# Side-chain substitutions in a minibinder against a bacterial DUF427 protein

The starting design, a 65-residue minibinder, met its target, a bacterial DUF427 domain-containing protein, with two strands, a long loop and a helix. The loop lay across the target's Tyr95, Trp115 and Tyr117, the strands reached its Tyr134 to Arg137 stretch, and the helix rested against its Pro20, Tyr28 and Pro88. All structures and binding effects here were computed, and experiments might show something different.

Target sequence: MPRPQSDSSVEEIEMPNHAPGFATRPDYRVDLLSENRRVKVVFGGETIADSSAALRVEETGHGPVHYLPEKDVRLDLMRPTGHHTRCPYKGEASYWTIEVPAGGGSLRRSENAVWAYPTPYDEVSGLAGYYAFYTTRVDSITLT

Starting binder sequence: MRRRKVVARVKPVRDIDGNLMIEADYRDEDGVIPGPPEPMRREILLEHVKVLEKEFNVEIEIVEE

Folding the sequences together gives this model.
Amino acid sequence: MPRPQSDSSVEEIEMPNHAPGFATRPDYRVDLLSENRRVKVVFGGETIADSSAALRVEETGHGPVHYLPEKDVRLDLMRPTGHHTRCPYKGEASYWTIEVPAGGGSLRRSENAVWAYPTPYDEVSGLAGYYAFYTTRVDSITLT
Amino acid sequence: MRRRKVVARVKPVRDIDGNLMIEADYRDEDGVIPGPPEPMRREILLEHVKVLEKEFNVEIEIVEE
Repeated sequence: MPRPQSDSSVEEIEMPNHAPGFATRPDYRVDLLSENRRVKVVFGGETIADSSAALRVEETGHGPVHYLPEKDVRLDLMRPTGHHTRCPYKGEASYWTIEVPAGGGSLRRSENAVWAYPTPYDEVSGLAGYYAFYTTRVDSITLT
Repeated sequence: MRRRKVVARVKPVRDIDGNLMIEADYRDEDGVIPGPPEPMRREILLEHVKVLEKEFNVEIEIVEE
């Protein structure tokens, strides 16, 4: 059954998810740029992520941070955790622990080494579906 | 009235370009969302904290590690 073309007042009502930080600091910048280089993340001898389609995020008071699309990330080696944080400009971050085989049937882990913003604020909606990695919690992040 | 207190433990790290930033680790057993994951310059972290204190009606204490 098709939806009728009805009174537009309901269809014009949007429930925005605006970042509160910009009310305090309207000149704050979050730039989502295409990274043309290959970004490769390694932990425990495993390639955790490998992408030629990463975002390079440049943000006020930050160095660049690379966010890699889900299709290029080994989600099978990552376990979600209960850790959650909030950025006033990007939204709520969720976290994953990396687990890889370590020989002899054991696992090597890096706790909360990965974050993402699954439901980012409207201003940075392009972050949805992308994952970032702490340089201190993986063996390497390389750009080529 | 007193606001709930959240502790942010910070440490120095280097970003991909080698610049010194601070990385925060937030611990709050009551589930309040602390500040952001990304390492950043200290003054910018403090600005983020002030927004979050107001938004969630909490006090955020910065602790050096």

Every substitution was in the binder, and each variant was built on and compared with the best design so far.

1. The first variant had proline in place of Glu23, which touched target Tyr134 and Arg137, and leucine in place of Pro37, which lay against target Ala93, Tyr95, Trp115 and Tyr117. It was predicted to impair binding and was dropped. Neither new residue kept a steady contact, so losing either the salt bridge to Arg137 or the aromatic packing could have been responsible.

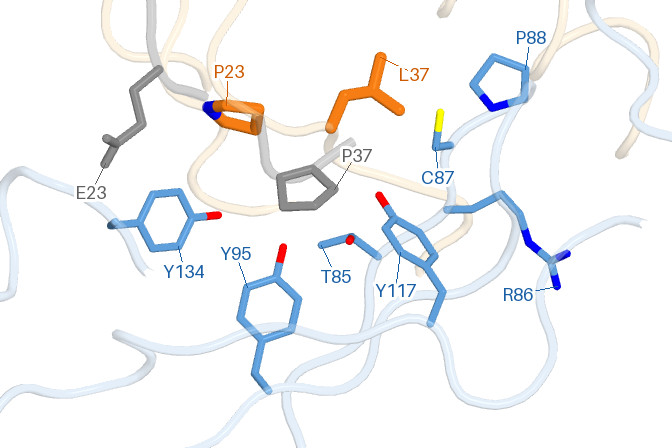
Leucine in place of Pro37 and proline in place of Glu23, near target Tyr95, Tyr117 and Tyr134, with old side chains gray, new ones orange and target residues blue. Throughout, dashed lines are the polar contacts of just the one model drawn; the description keeps to bonds found in a majority of the models.

2. Next came tyrosine in place of Pro37, from that same aromatic patch, and alanine in place of Glu47, which formed a salt bridge with target Arg25. This pair was inferior by the score. Tyr37 kept only a backbone hydrogen bond to target Tyr134, suggesting a poor fit, while Ala47 touched Arg25 without balancing its charge.

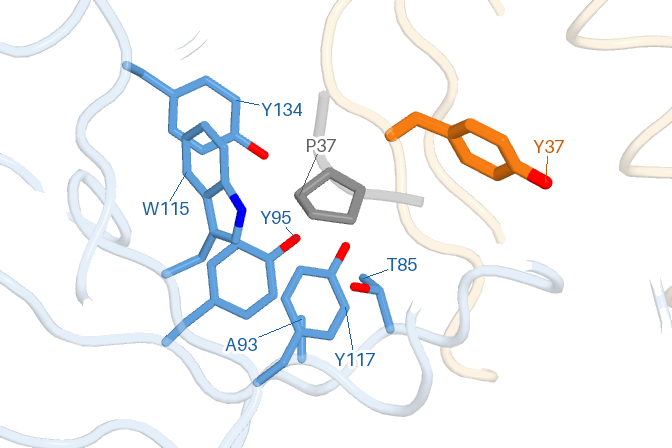
Tyrosine in place of Pro37, beside target Tyr95, Trp115, Tyr117 and Tyr134.

3. The helix received threonine in place of Ile44, which grazed the target around Gly61, and leucine in place of Glu55, which touched target Pro20 and paired with target Arg86. Binding was predicted to improve greatly, and both substitutions were carried forward. Thr44 settled against Gly61, Leu55 stayed on Pro20, and binder Val32 gained contacts. A nonpolar partner may have suited the proline ring enough to outweigh the lost salt bridge, though neither substitution was tested alone.

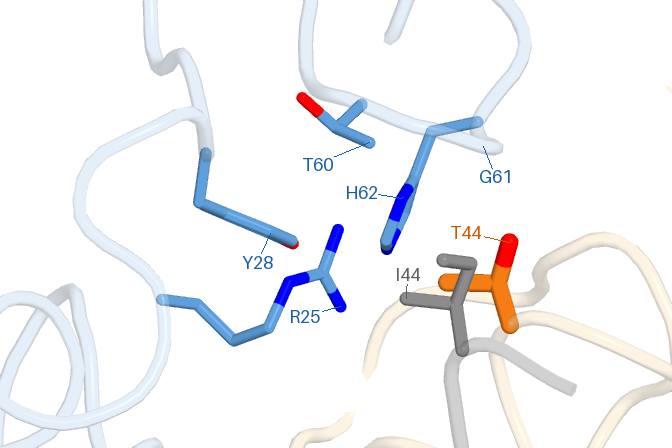
Threonine in place of Ile44, near target Arg25, Tyr28, Gly61 and His62.

4. Phenylalanine in place of Asp17, which touched target Pro64, was combined with threonine in place of Ile33, whose backbone hydrogen-bonded to target His84 and Arg86. The predicted effect was neutral, so the pair was not adopted. Phe17 additionally reached target Leu143 and Thr33 met target Thr85, but the loss of the His84 bond and of binder Val32 contacts may have offset those gains.

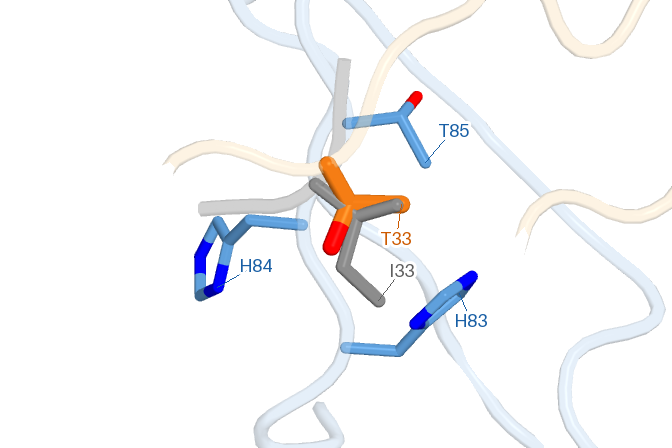
Threonine in place of Ile33, beside target His83, His84 and Thr85.

5. The same two substitutions were joined by phenylalanine in place of Met21, which lay on target His62, and asparagine in place of His48, which touched target Tyr28, Pro88 and Tyr89. Superior by the score, this variant became the best design so far. Phe21 covered target His62 and Gly63, Thr33 kept its backbone bonds, and Asn48 made only light contact. Comparison with the previous variant pointed to Phe21, Asn48 or both, with broader aromatic packing a plausible reason.

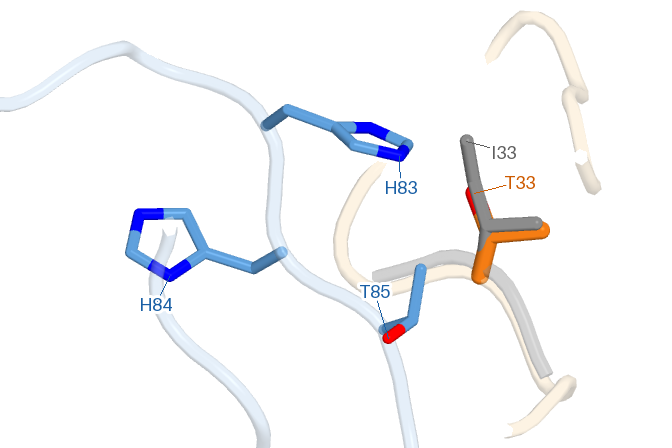
Threonine in place of Ile33, with target His83, His84 and Thr85.

6. This variant carried threonine in place of Val13, lysine in place of Phe17, isoleucine in place of Glu38 and methionine in place of Leu52. Val13 had touched target Thr136, Phe17 target Pro64 and Leu143, and Leu52 target Pro88; Glu38 had bonded to target Tyr67, Tyr117 and Lys90. The set was predicted to be strongly deleterious. Met52 held its contact, but Thr13 and Lys17 largely disengaged. Ile38 packed against the target without supplying glutamate's polar bonds, probably part of the cost.

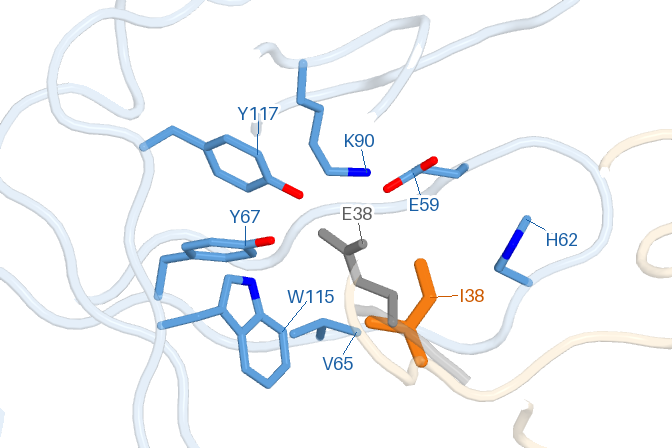
Isoleucine in place of Glu38, among target His62, Val65, Tyr67, Lys90, Trp115 and Tyr117.

7. Isoleucine in place of Glu23 and glutamine in place of Glu47 changed the salt-bridge partners of target Arg137 and Arg25, respectively. The prediction was for weaker binding. Ile23 retained only its packing on target Tyr134, and Gln47 hardly reached Arg25, suggesting that at least one of the negative charges was useful.

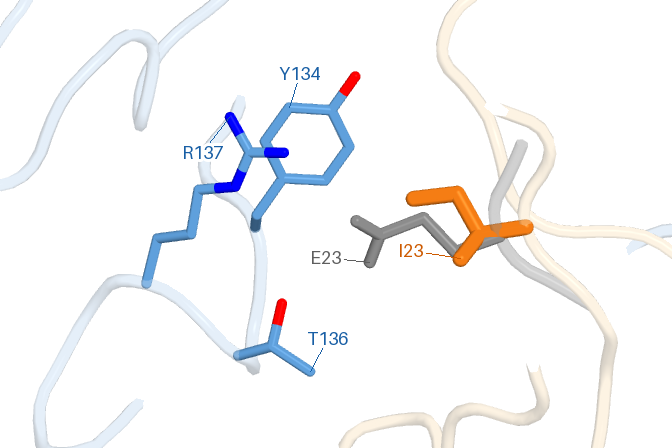
Isoleucine in place of Glu23, facing target Tyr134, Thr136 and Arg137.

8. Tyrosine in place of Pro37, on the aromatic patch, was now paired with isoleucine in place of Leu55, on target Pro20. By the score, the variant was inferior. Ile55 preserved its contact, whereas Tyr37 had no consistent partner and nearby loop contacts disappeared, making the tyrosine the likelier cause.

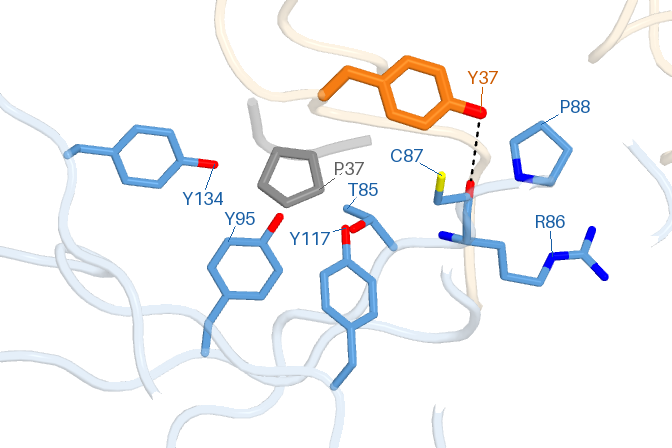
Tyrosine in place of Pro37, near target Thr85, Tyr95, Tyr117 and Tyr134.

9. Isoleucine in place of Pro37, at the same site, accompanied tyrosine in place of Phe56, which rested on target Arg86 and Pro88. Predicted binding fell sharply. Ile37 touched target Tyr95 and Tyr134 but missed Trp115 and Tyr117 and lacked proline's backbone bond, while Tyr56 left Pro88. Poorer packing at either site may have contributed.

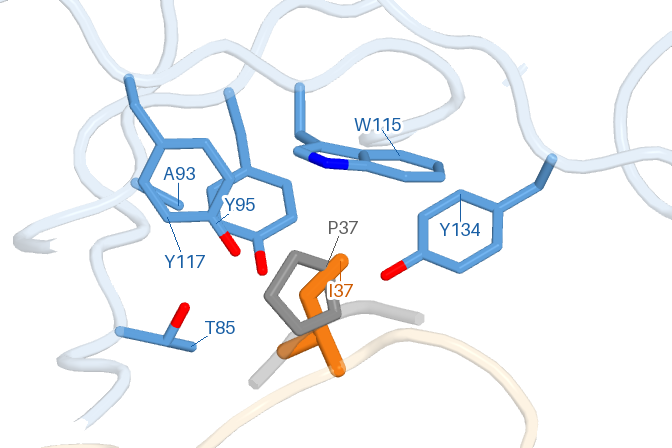
Isoleucine in place of Pro37, beside target Tyr95, Trp115, Tyr117 and Tyr134.

10. The next variant had methionine in place of Pro37, proline in place of Glu38, isoleucine in place of Arg41 and proline in place of Leu52. The old residues engaged, respectively, the target's aromatic patch, its Lys90 site, its Gly61 and its Pro88. The result was far inferior by the score. No reliable bound arrangement emerged, so contacts could not explain it, although proline within a helix often disrupts the fold.

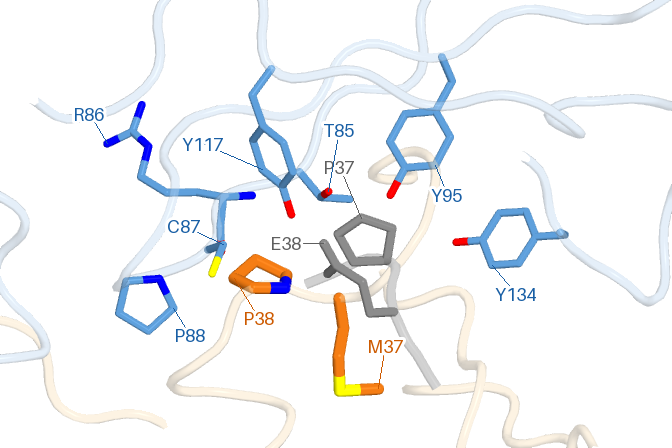
Proline in place of Glu38 and methionine in place of Pro37, laid onto the earlier design's pose near target Cys87, Tyr95, Tyr117 and Tyr134.

11. Alanine in place of Asp28, which had no steady target contact, came with leucine in place of Pro36, which touched target Cys87. Together they were predicted to be beneficial, and both were kept. Ala28 remained out of contact, while Leu36 spread across target Cys87, Pro88 and Tyr89, and binder Gly35 gained a backbone hydrogen bond to Cys87. Leucine's longer nonpolar reach offered a plausible explanation, though alanine might have helped indirectly.

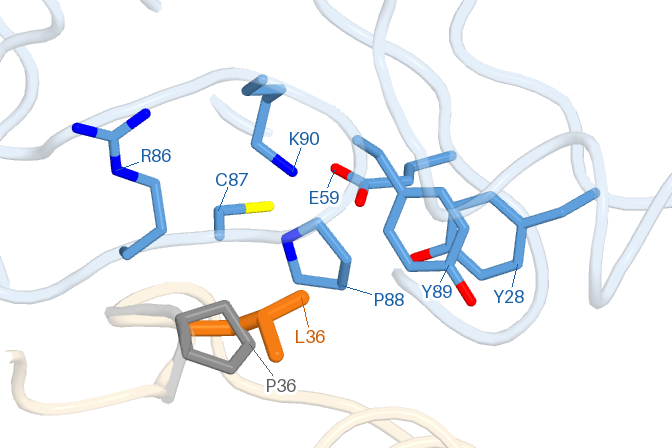
Leucine in place of Pro36, next to target Cys87, Pro88 and Tyr89.

12. The loop then received serine in place of Pro37 and methionine in place of Glu38, residues that held the aromatic patch and the bonds to target Tyr67, Tyr117 and Lys90. These substitutions were predicted to impair binding. Ser37 only brushed target Tyr134, and Met38 touched target Val65 and Trp115 without polar bonds. Both ring packing and charge pairing had gone, and either could have mattered.

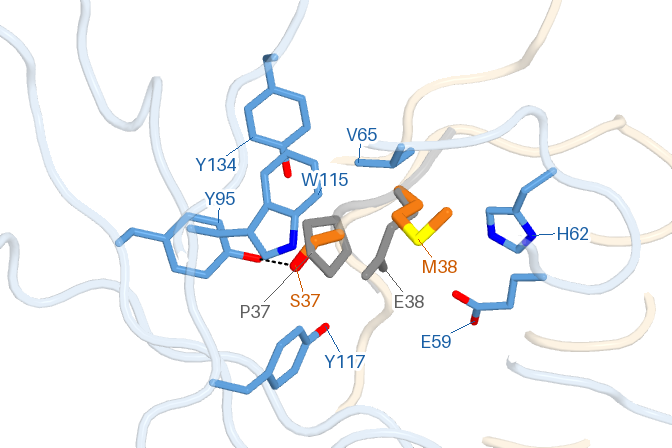
Methionine in place of Glu38 and serine in place of Pro37, near target Val65, Tyr95, Trp115 and Tyr134.

13. This variant combined leucine in place of Phe21, arginine in place of Glu23, alanine in place of Pro34 and tyrosine in place of Glu38. Phe21 had covered target His62 and Gly63, Pro34 had grazed target Arg86, and the glutamates had paired with target Arg137 and Lys90. A large loss of binding was predicted. Arg23 put a positive charge beside Arg137, probably causing repulsion, and Leu21 lost most of its packing. Tyr38 hydrogen-bonded to target Glu59 and Lys90 but offered no salt bridge; Ala34 changed little.

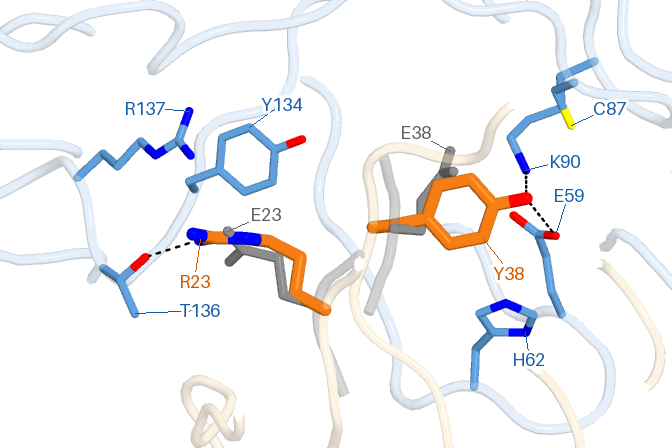
Tyrosine in place of Glu38 and arginine in place of Glu23, with target Glu59, Lys90, Tyr134 and Arg137.

14. Tyrosine in place of Pro37, on the aromatic patch, returned alongside lysine in place of Leu55, on target Pro20. The pair was predicted to be markedly deleterious. Tyr37 touched only target Thr85 and Tyr95, again suggesting a poor fit. Lys55 still reached Pro20, though its charge may have suited that surface less well.

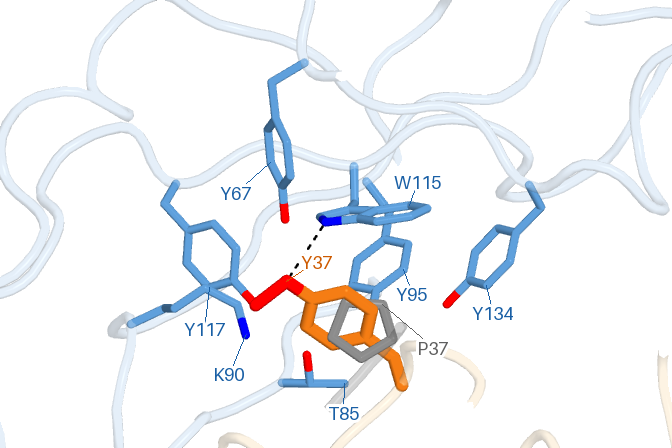
Tyrosine in place of Pro37, near target Thr85, Tyr95, Trp115 and Tyr117.

15. Tryptophan in place of Pro37, at that patch, was tried with methionine in place of Asn48, which hydrogen-bonded to target Tyr89. This variant proved inferior by the score. Trp37 reached target His83, Asn112 and Arg137 but left Trp115 and Tyr117, and binder Glu23 lost contacts. Met48 traded the hydrogen bond for packing. The added bulk apparently did not compensate for the displaced interactions.

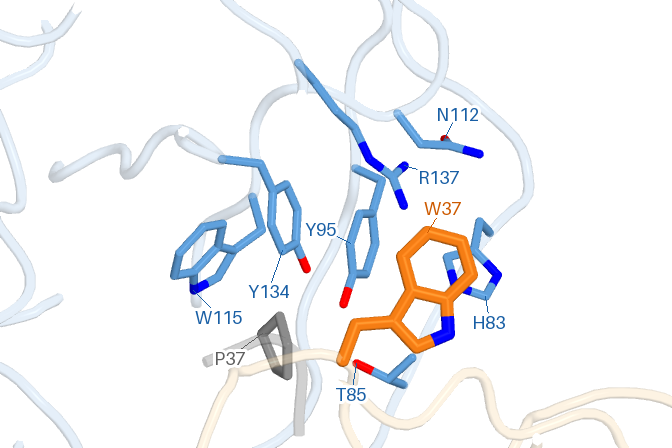
Tryptophan in place of Pro37, among target His83, Tyr95, Asn112, Tyr134 and Arg137.

16. Histidine in place of Arg41, whose backbone bonded to target Gly61, was paired with isoleucine in place of Leu55, on target Pro20. Predicted binding was essentially unchanged, and neither was adopted. Both interactions survived, as might be expected when a bond uses only the backbone and a nonpolar residue replaces its isomer.

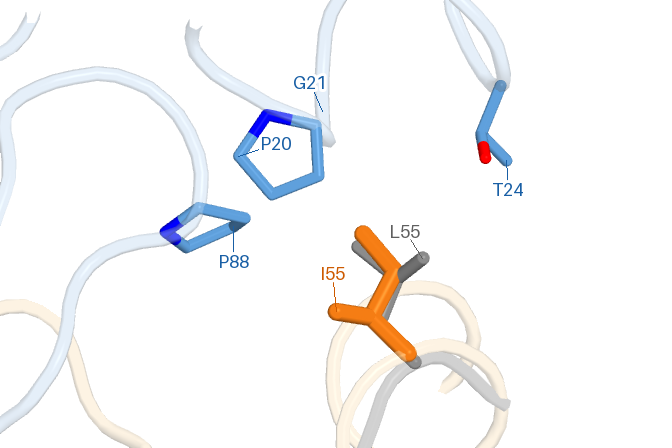
Isoleucine in place of Leu55, near target Pro20, Gly21, Thr24 and Pro88.

The best design overall was variant 11, far superior to the start by the score and with a confidently predicted interface. It carried Phe17, Phe21, Ala28, Thr33, Leu36, Thr44, Asn48 and Leu55.

Final binder sequence: MRRRKVVARVKPVRDIFGNLFIEADYRAEDGVTPGLPEPMRRETLLENVKVLEKLFNVEIEIVEE

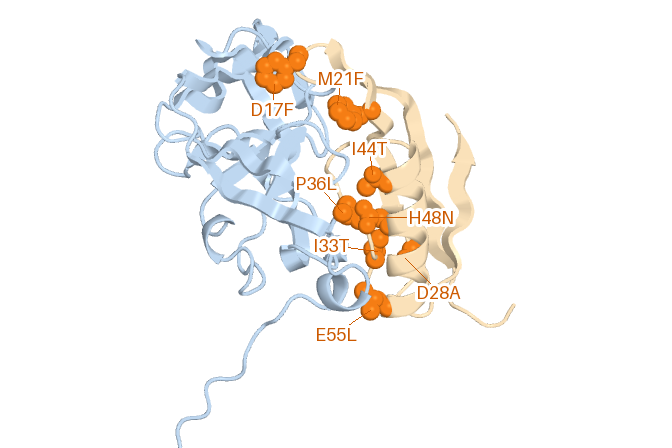
The final complex, with the target pale blue, the binder pale orange and side chains that differ from the start as orange spheres.

For this target, the predictions favored a compact proline at binder position 37, against target Tyr95, Trp115, Tyr117 and Tyr134. They also favored glutamate at binder positions 38, 23 and 47, facing target Lys90, Arg137 and Arg25. Every variant replacing one of these residues fared worse, although each included other substitutions.

Around this core, the favored binder had nonpolar side chains: leucine at 36 on target Cys87 to Tyr89, leucine or isoleucine at 55 on target Pro20, and phenylalanines at 17 and 21 on target Pro64 and His62. Small polar Thr44 and Asn48 fitted along the helix, while Thr33, Gly35 and Arg41 supplied backbone hydrogen bonds. With the same caution about combined substitutions, the predictions argued against bulky or flexible replacements for binder Pro37, loss of those acidic groups, a positive charge facing target Arg137, lysine at the nonpolar contacts and proline within the helix.